The starting design was a helical minibinder of 93 residues, set against a MarR family winged helix-turn-helix transcriptional regulator from Paenarthrobacter.

Target sequence: MPDAIKSNLQAEINGRLTTLVNRANSLIIESVNEALQDFELTPTQYASLAMLGCNQGISSAKLARLVNVTPQSMGTIVSKFEERALVTRQPAEIHSRVMTLTLTKQGFKLMQAADDAVRIIERRITGSFSQAEIELFKALLRRIGDTETV

Starting design: MSLEELLRRARRYLRDFFGDEVSDEYIEDHVWNIKRMYRQWVANGGEEDPEDAADEMARALRDMIPGGDDDEELNRMVEAVRDDFAEALRDAQ

This is the structural model for those sequences.
């Protein structure tokens, strides 16, 4: 390819939403990992604890859906939380075949401390944005997230 | 079997197993997780053996539901979903 055509193609690829979102996600994940290091939590584990804090008594199936991970991954995460005494499992009152998850006192305390650390990252990411820009960006990301694959 | 038919049949198996007491949302949470595992297999290039992937899905589903290895009703439901999952993956290869 001529050098001018290669240069234009690279600029197009670098400007695509798929490229930009992937690069932004990698940076965010790295930053959140670093913030969570002292808590011995991965970003997905933190997200799982935080989601349980907002939605106590939900099933593992629901939690996997809310955090957007496979049920395999969620099973491993829940097992690790139980080993650390962060979560307990119990049958639902409405149906004994439905297992629900609850944060322990220790789990809630850890979730709050980890959330404080993650909020610092959130402020750094959005520090150069106006409030209108933040609201628009969130709205657009939600619209992407609501699109079914096809 | 298409992904859509796989999920439709899984929804029926799950509803039959859990009965009317559980919400539609609870059933859909399991259906969504089955769909997610199908999508993951496709995203990985379809390289895993469909039988192994179906066994993995069945184990994940089973781990979310209380019951022992001799629970015939649970075993029938999980095997029905598992067999359909394997067929759907074979058809997608």
């Amino acid at each position: 390819m001529p050098d001018a055509i290669k240069s234009n193609l690279q600029a197009e690829i670098n400007g695509r939403l798929t490229t930009l979102v992937n690069r932004a996600n990698s940076l965010i994940i790295e930053s959140v990992n670093e913030a969570l290091q002292d808590f011995e939590l991965t970003p997905t584990q933190y997200a799982s604890l935080a989601m349980l804090g907002c939605n106590q008594g939900i099933s593992s199936a629901k939690l996997a859906r809310l955090v957007n991970v496979t049920p395999q991954s969620m099973g491993t995460i829940v097992s690790k939380f139980e080993e650390r005494a962060l979560v307990t499992r119990q049958p639902a009152e409405i149906h004994s075949r439905v297992m629900t998850l609850t944060l322990t006192k220790q789990g809630f305390k850890l979730m709050q401390a980890a959330d404080d650390a993650v909020r610092i990252i959130e402020r750094r990411i959005t520090g150069s944005f106006s409030q209108a820009e933040i609201e628009l960006f969130k709205a657009l990301l939600r619209r992407i997230g609501d699109t079914e694959t096809v | 079997m298409s992904l859509e038919e796989l999920l439709r049949r899984a929804r029926r198996y799950l509803r039959d197993f859990f009965g009317d007491e559980v919400s539609d949302e609870y059933i859909e949470d399991h259906v969504w997780n089955i769909k997610r595992m199908y999508r993951q297999w496709v995203a990985n290039g379809g390289e895993e053996d469909p039988e192994d992937a179906a066994d993995e899905m069945a184990r994940a589903l089973r781990d979310m539901i209380p019951g022992g290895d001799d629970d015939e009703e649970l075993n029938r439901m999980v095997e029905a979903v598992r067999d359909d999952f394997a067929e759907a993956l074979r058809d997608a290869q």

The binder's second helix lay along the target's helical surface from S60 to Q72. There, binder E25 and D29 formed salt bridges with target K62 and R65, while binder N33, M37, A60 and M64 gathered around target P71. The target's H95–M99 stretch was met by binder F17, F18, V22, Y26, P66 and D71. Nothing was tested at the bench: all structures and effects on binding here were computed.

## Variant 1: V22→I

Binder V22, in the loop after the first helix, rested against target H95. Changing it to isoleucine left predicted affinity about the same. I22 kept that contact, and its extra methyl group found no new partner.

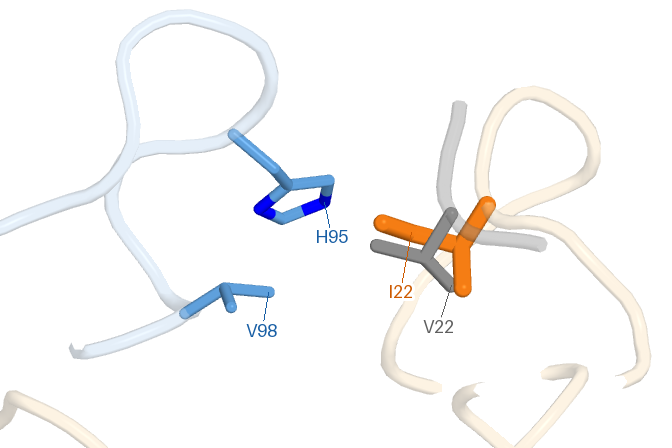
V22→I beside target H95 and V98, with the old side chain in gray, the new one in orange and target residues in blue. Dashes in these pictures mark polar contacts in a single prediction; a bond that most other predictions lack is treated as absent in the text.

## Variant 2: M57→Q

M57, in the binder's third helix, had no consistent contact with the target. The glutamine variant outperformed the starting design in silico and was carried forward. Q57 made no regular contact either, and binder R36 lost its hydrogen bond and packing with the side chain of target N68. The contacts did not explain the gain, which may have arisen within the binder itself.

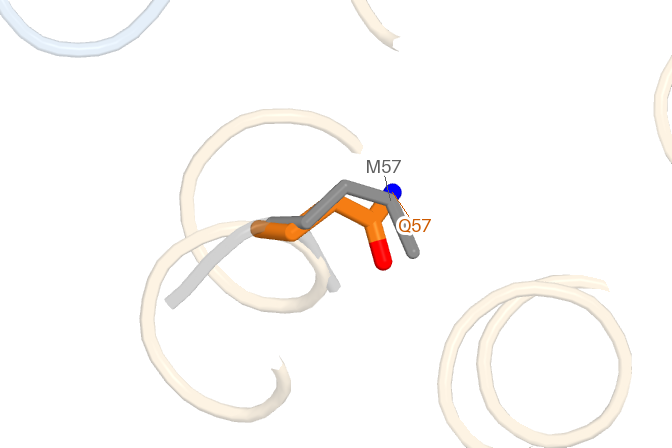
M57→Q, with no target residue near enough to be drawn.

## Variant 3: Y26→G

The ring of binder Y26, on the second helix, lay against target S59 and V98. With glycine there, computed binding was level with the best design so far. The ring's contacts vanished, as did binder V22's contact with target H95 and the backbone hydrogen bonds from binder F18 and P66 to target H95 and R97. However, binder E21 now hydrogen-bonded to target S96 and the R97 backbone, which may have offset the losses.

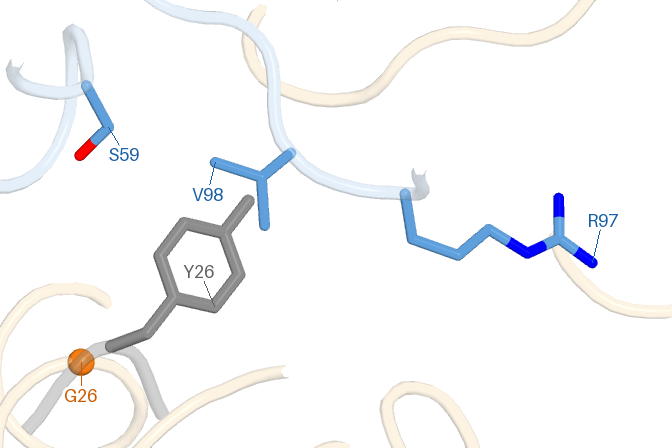
Y26→G with target S59, R97 and V98.

## Variant 4: E25→W

Binder E25, early in the second helix, formed a salt bridge with target K62. Tryptophan in its place brought a large predicted loss. The complex could not be modelled with confidence, so no new contacts could be read. A bulky, neutral ring was probably a poor substitute for a carboxylate facing a lysine.

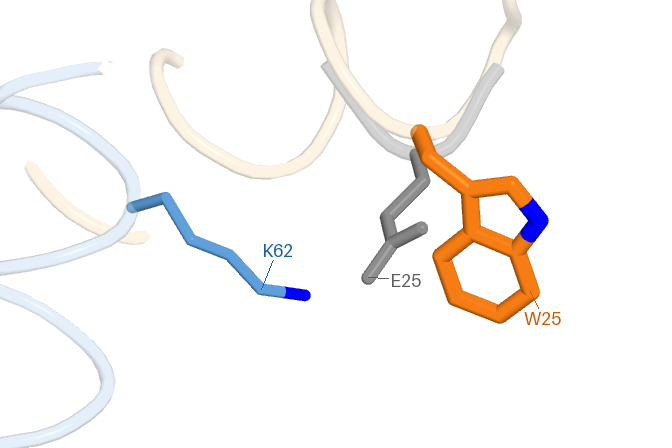
E25→W next to target K62.

## Variant 5: E56→D

On the binder's third helix, E56 packed against target Q72 and hydrogen-bonded to it. The aspartate variant scored about even with the best design so far. Shorter by one methylene, D56 only grazed Q72, suggesting that the hydrogen bond had contributed little.

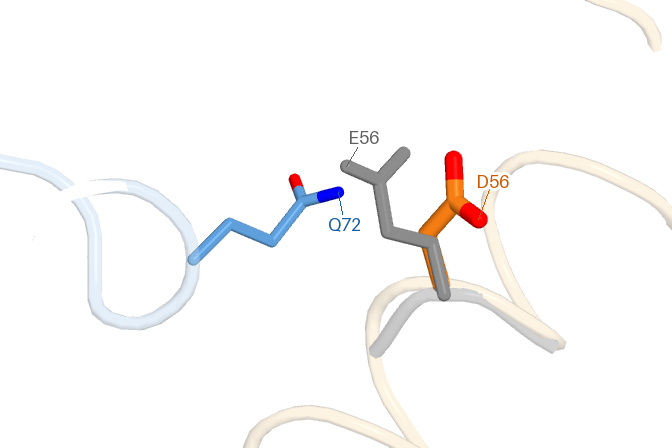
E56→D next to target Q72.

## Variant 6: E25→S

This change put serine in place of binder E25, the salt-bridge partner of target K62. Computed binding went down. S25 hardly reached the lysine, and although serine is polar, it has no charge, so the lost attraction was the likely cause.

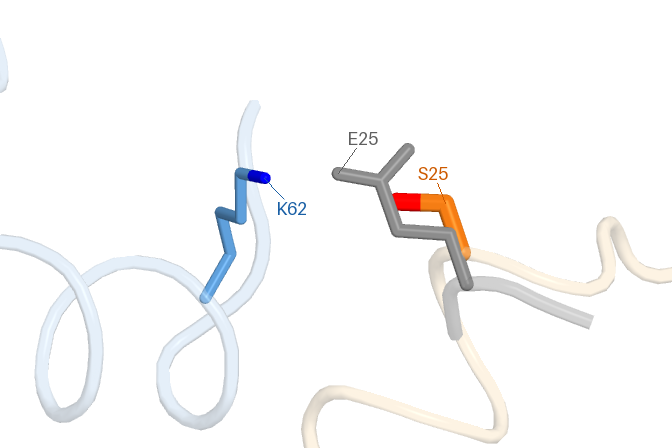
E25→S next to target K62.

## Variant 7: E48→D

Binder E48 sat in the loop between the second and third helices, with no lasting target contact. Aspartate made no appreciable difference to predicted affinity. It too stayed clear of the target, and swapping one acid for another there probably left the interface undisturbed.

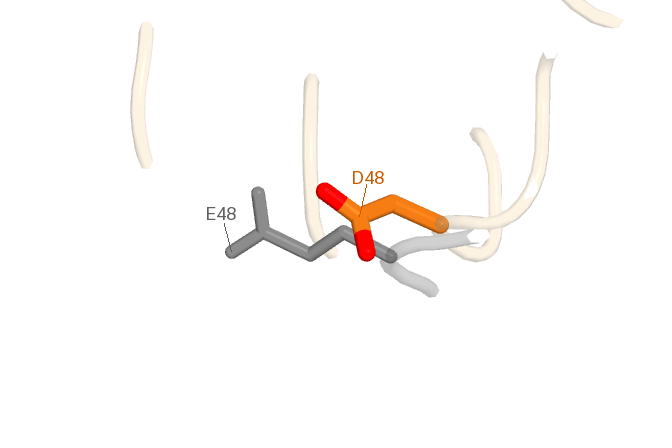
E48→D, with no target residue within drawing range.

## Variant 8: I65→E

I65, in the loop after the binder's third helix, only brushed target R97. The glutamate variant scored far below the best design so far. E65 lightly touched target R97, V98 and M99, and binder E73 gained a salt bridge with R97, but binder P66 lost its backbone hydrogen bond to that arginine. The isoleucine may have held the loop in position through hydrophobic packing that a charged side chain could not supply.

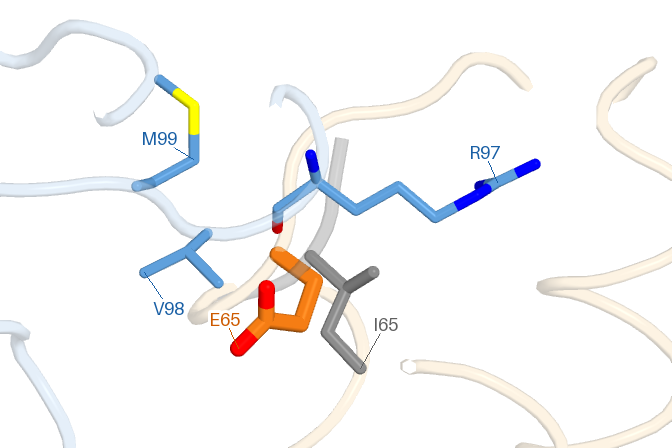
I65→E with target R97, V98 and M99.

## Variant 9: I65→D

The same binder isoleucine, at the fringe of target R97, was next changed to aspartate. This variant underperformed in silico, though less severely than the glutamate one. D65 made the same faint contacts and the E73 salt bridge appeared again, but binder P66 lost its hydrogen bond, and neither it nor binder F18 packed on R97 any longer. Both acids thus seemed to unsettle the loop, although the contacts did not show why glutamate cost more.

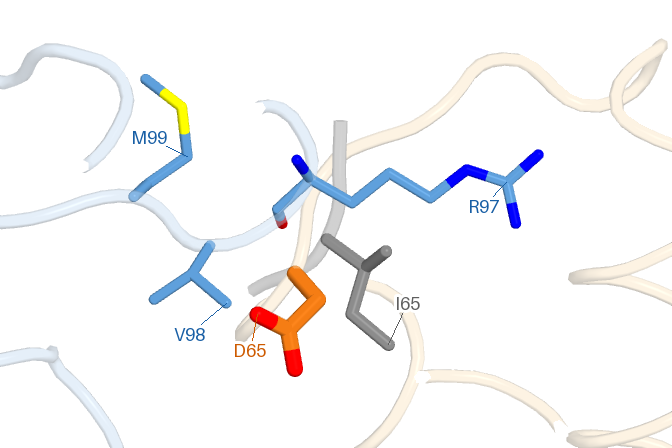
I65→D with target R97, V98 and M99.

## Variant 10: E25→D

Here binder E25, paired with target K62, was shortened to aspartate. Predicted affinity held steady. D25 merely skimmed target R65, while binder D29 took over the salt bridge with K62. Keeping negative charge near these two basic residues apparently mattered more than which acid made the pair.

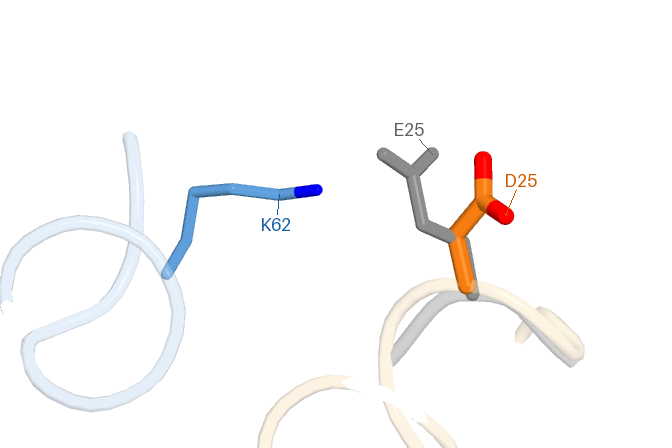
E25→D next to target K62.

## Variant 11: E73→D

Binder E73, on the fourth helix, made only marginal contact with target R97. Changing it to aspartate gave neither a predicted gain nor a loss. D73 had no persistent target contact, but there had been little to lose, and binder D71 still supplied a salt bridge to R97.

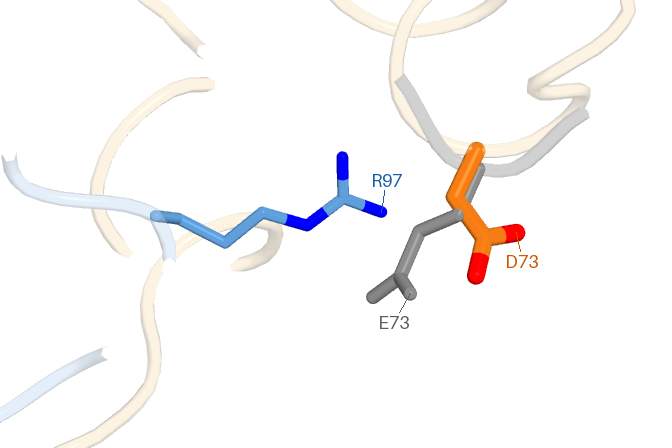
E73→D near target R97.

## Variant 12: E25→M

Methionine was tried in place of binder E25 and its salt bridge to target K62. Predicted affinity was much lower. M25 found no stable contact with the target, despite being about as long and flexible as glutamate. Across the position, only the acid had preserved computed binding, and the two hydrophobic residues had fared worse than serine, suggesting that the site favored negative charge and suited nonpolar bulk least.

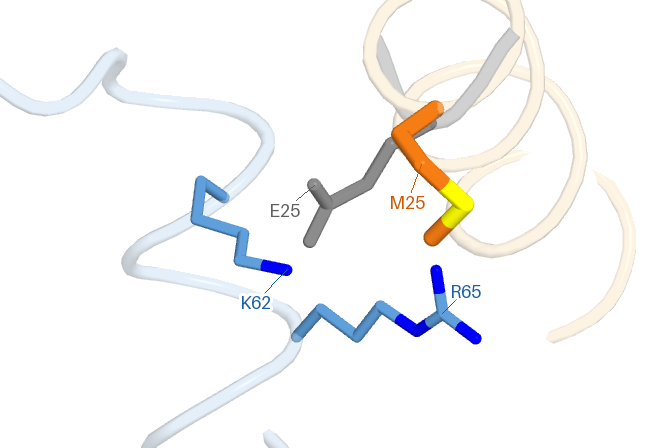
E25→M with target K62 and R65.

## Variant 13: M37→A

Binder M37, on the second helix, packed against target P71 and Q72. Trimming it to alanine produced a predicted gain, and the change was carried forward alongside M57→Q. A37 still touched P71 but no longer reached Q72, and binder E56 lost its hydrogen bond to Q72. Meanwhile, binder W32 and N33 gained packing on target A64 and A61, respectively, and binder R36 recovered its hydrogen bond to target N68. The smaller side chain probably let the helix settle more closely against the target.

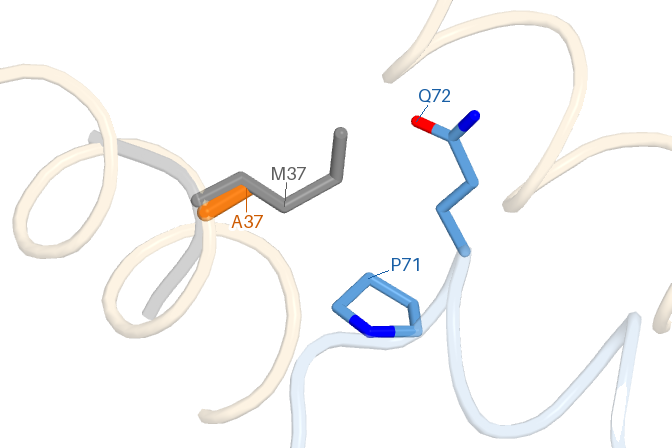
M37→A with target P71 and Q72.

## Variant 14: E56→D

The aspartate change was repeated on the new best design, in which binder E56 had only a glancing contact with target Q72. Computed binding was essentially unchanged. D56 touched Q72 just as lightly, binder E73 gained a salt bridge with target R97, and binder N33 lost its packing on target A61. In both backgrounds, the length of this acid seemed unimportant.

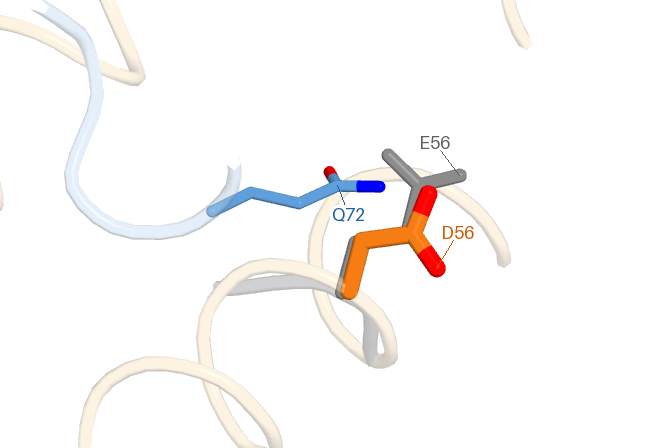
E56→D beside target Q72.

## Variant 15: E28→Y

Binder E28, on the second helix, scarcely touched target R65. The tyrosine variant performed on a par with the best design so far in silico. Y28 packed against R65, and binder E25 and E73 gained salt bridges with target R65 and R97, respectively, while binder W32 lost its contact with target A64. Aromatic rings often pack well on arginine, but here the added contacts brought no net predicted benefit.

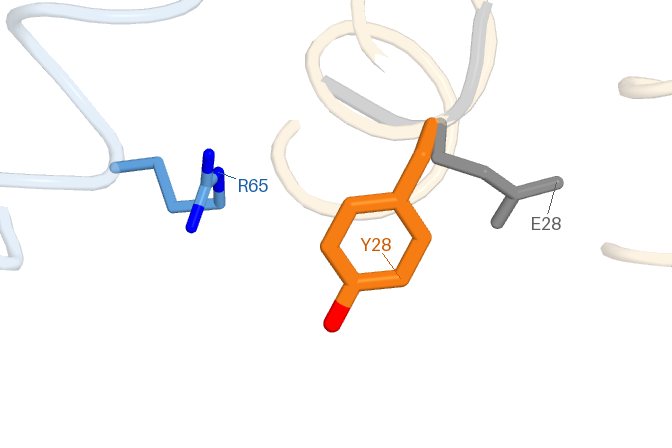
E28→Y next to target R65.

## The resulting design

The best design overall carried M57→Q + M37→A. Its predicted affinity was far higher than that of the starting design, and its interface was modelled with confidence.

Final design: MSLEELLRRARRYLRDFFGDEVSDEYIEDHVWNIKRAYRQWVANGGEEDPEDAADEQARALRDMIPGGDDDEELNRMVEAVRDDFAEALRDAQ

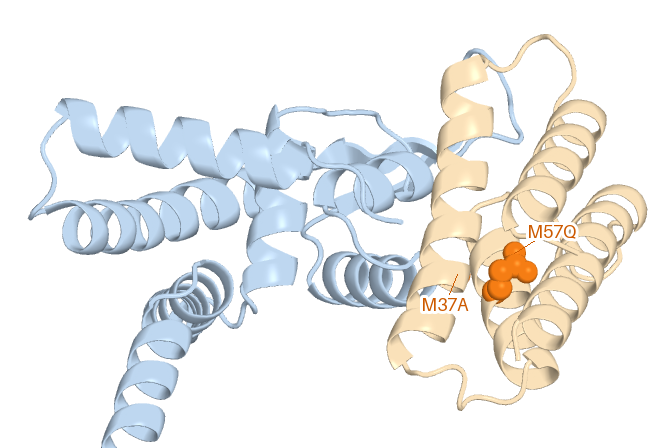
The whole final complex, with the target in pale blue, the binder in pale orange and the side chains that differ from the start as orange spheres.

## What this target wants from a binder

The predictions favored an acidic face opposite target K62 and R65, supplied by binder positions 25 and 29. Glutamate or aspartate served at 25, whereas serine, methionine and tryptophan all brought predicted losses. Farther along that helix, binder W32, N33 and R36 provided packing and hydrogen bonds across target A61–P71. Beside target P71, the models preferred a small alanine to methionine at binder position 37, with binder A60 and M64 completing the nonpolar surround.

Target R97 was the center of the other main patch, packed by binder F17, F18 and P66, hydrogen-bonded through the P66 backbone and paired with binder D71. These residues were never varied, so their roles rested on modelled contacts alone. The predictions favored keeping isoleucine at binder position 65 and avoiding acids there, despite the nearby arginine. They also favored glutamine over methionine at binder position 57, outside the interface, and were indifferent to the changes tried at 22, 26, 28, 48, 56 and 73.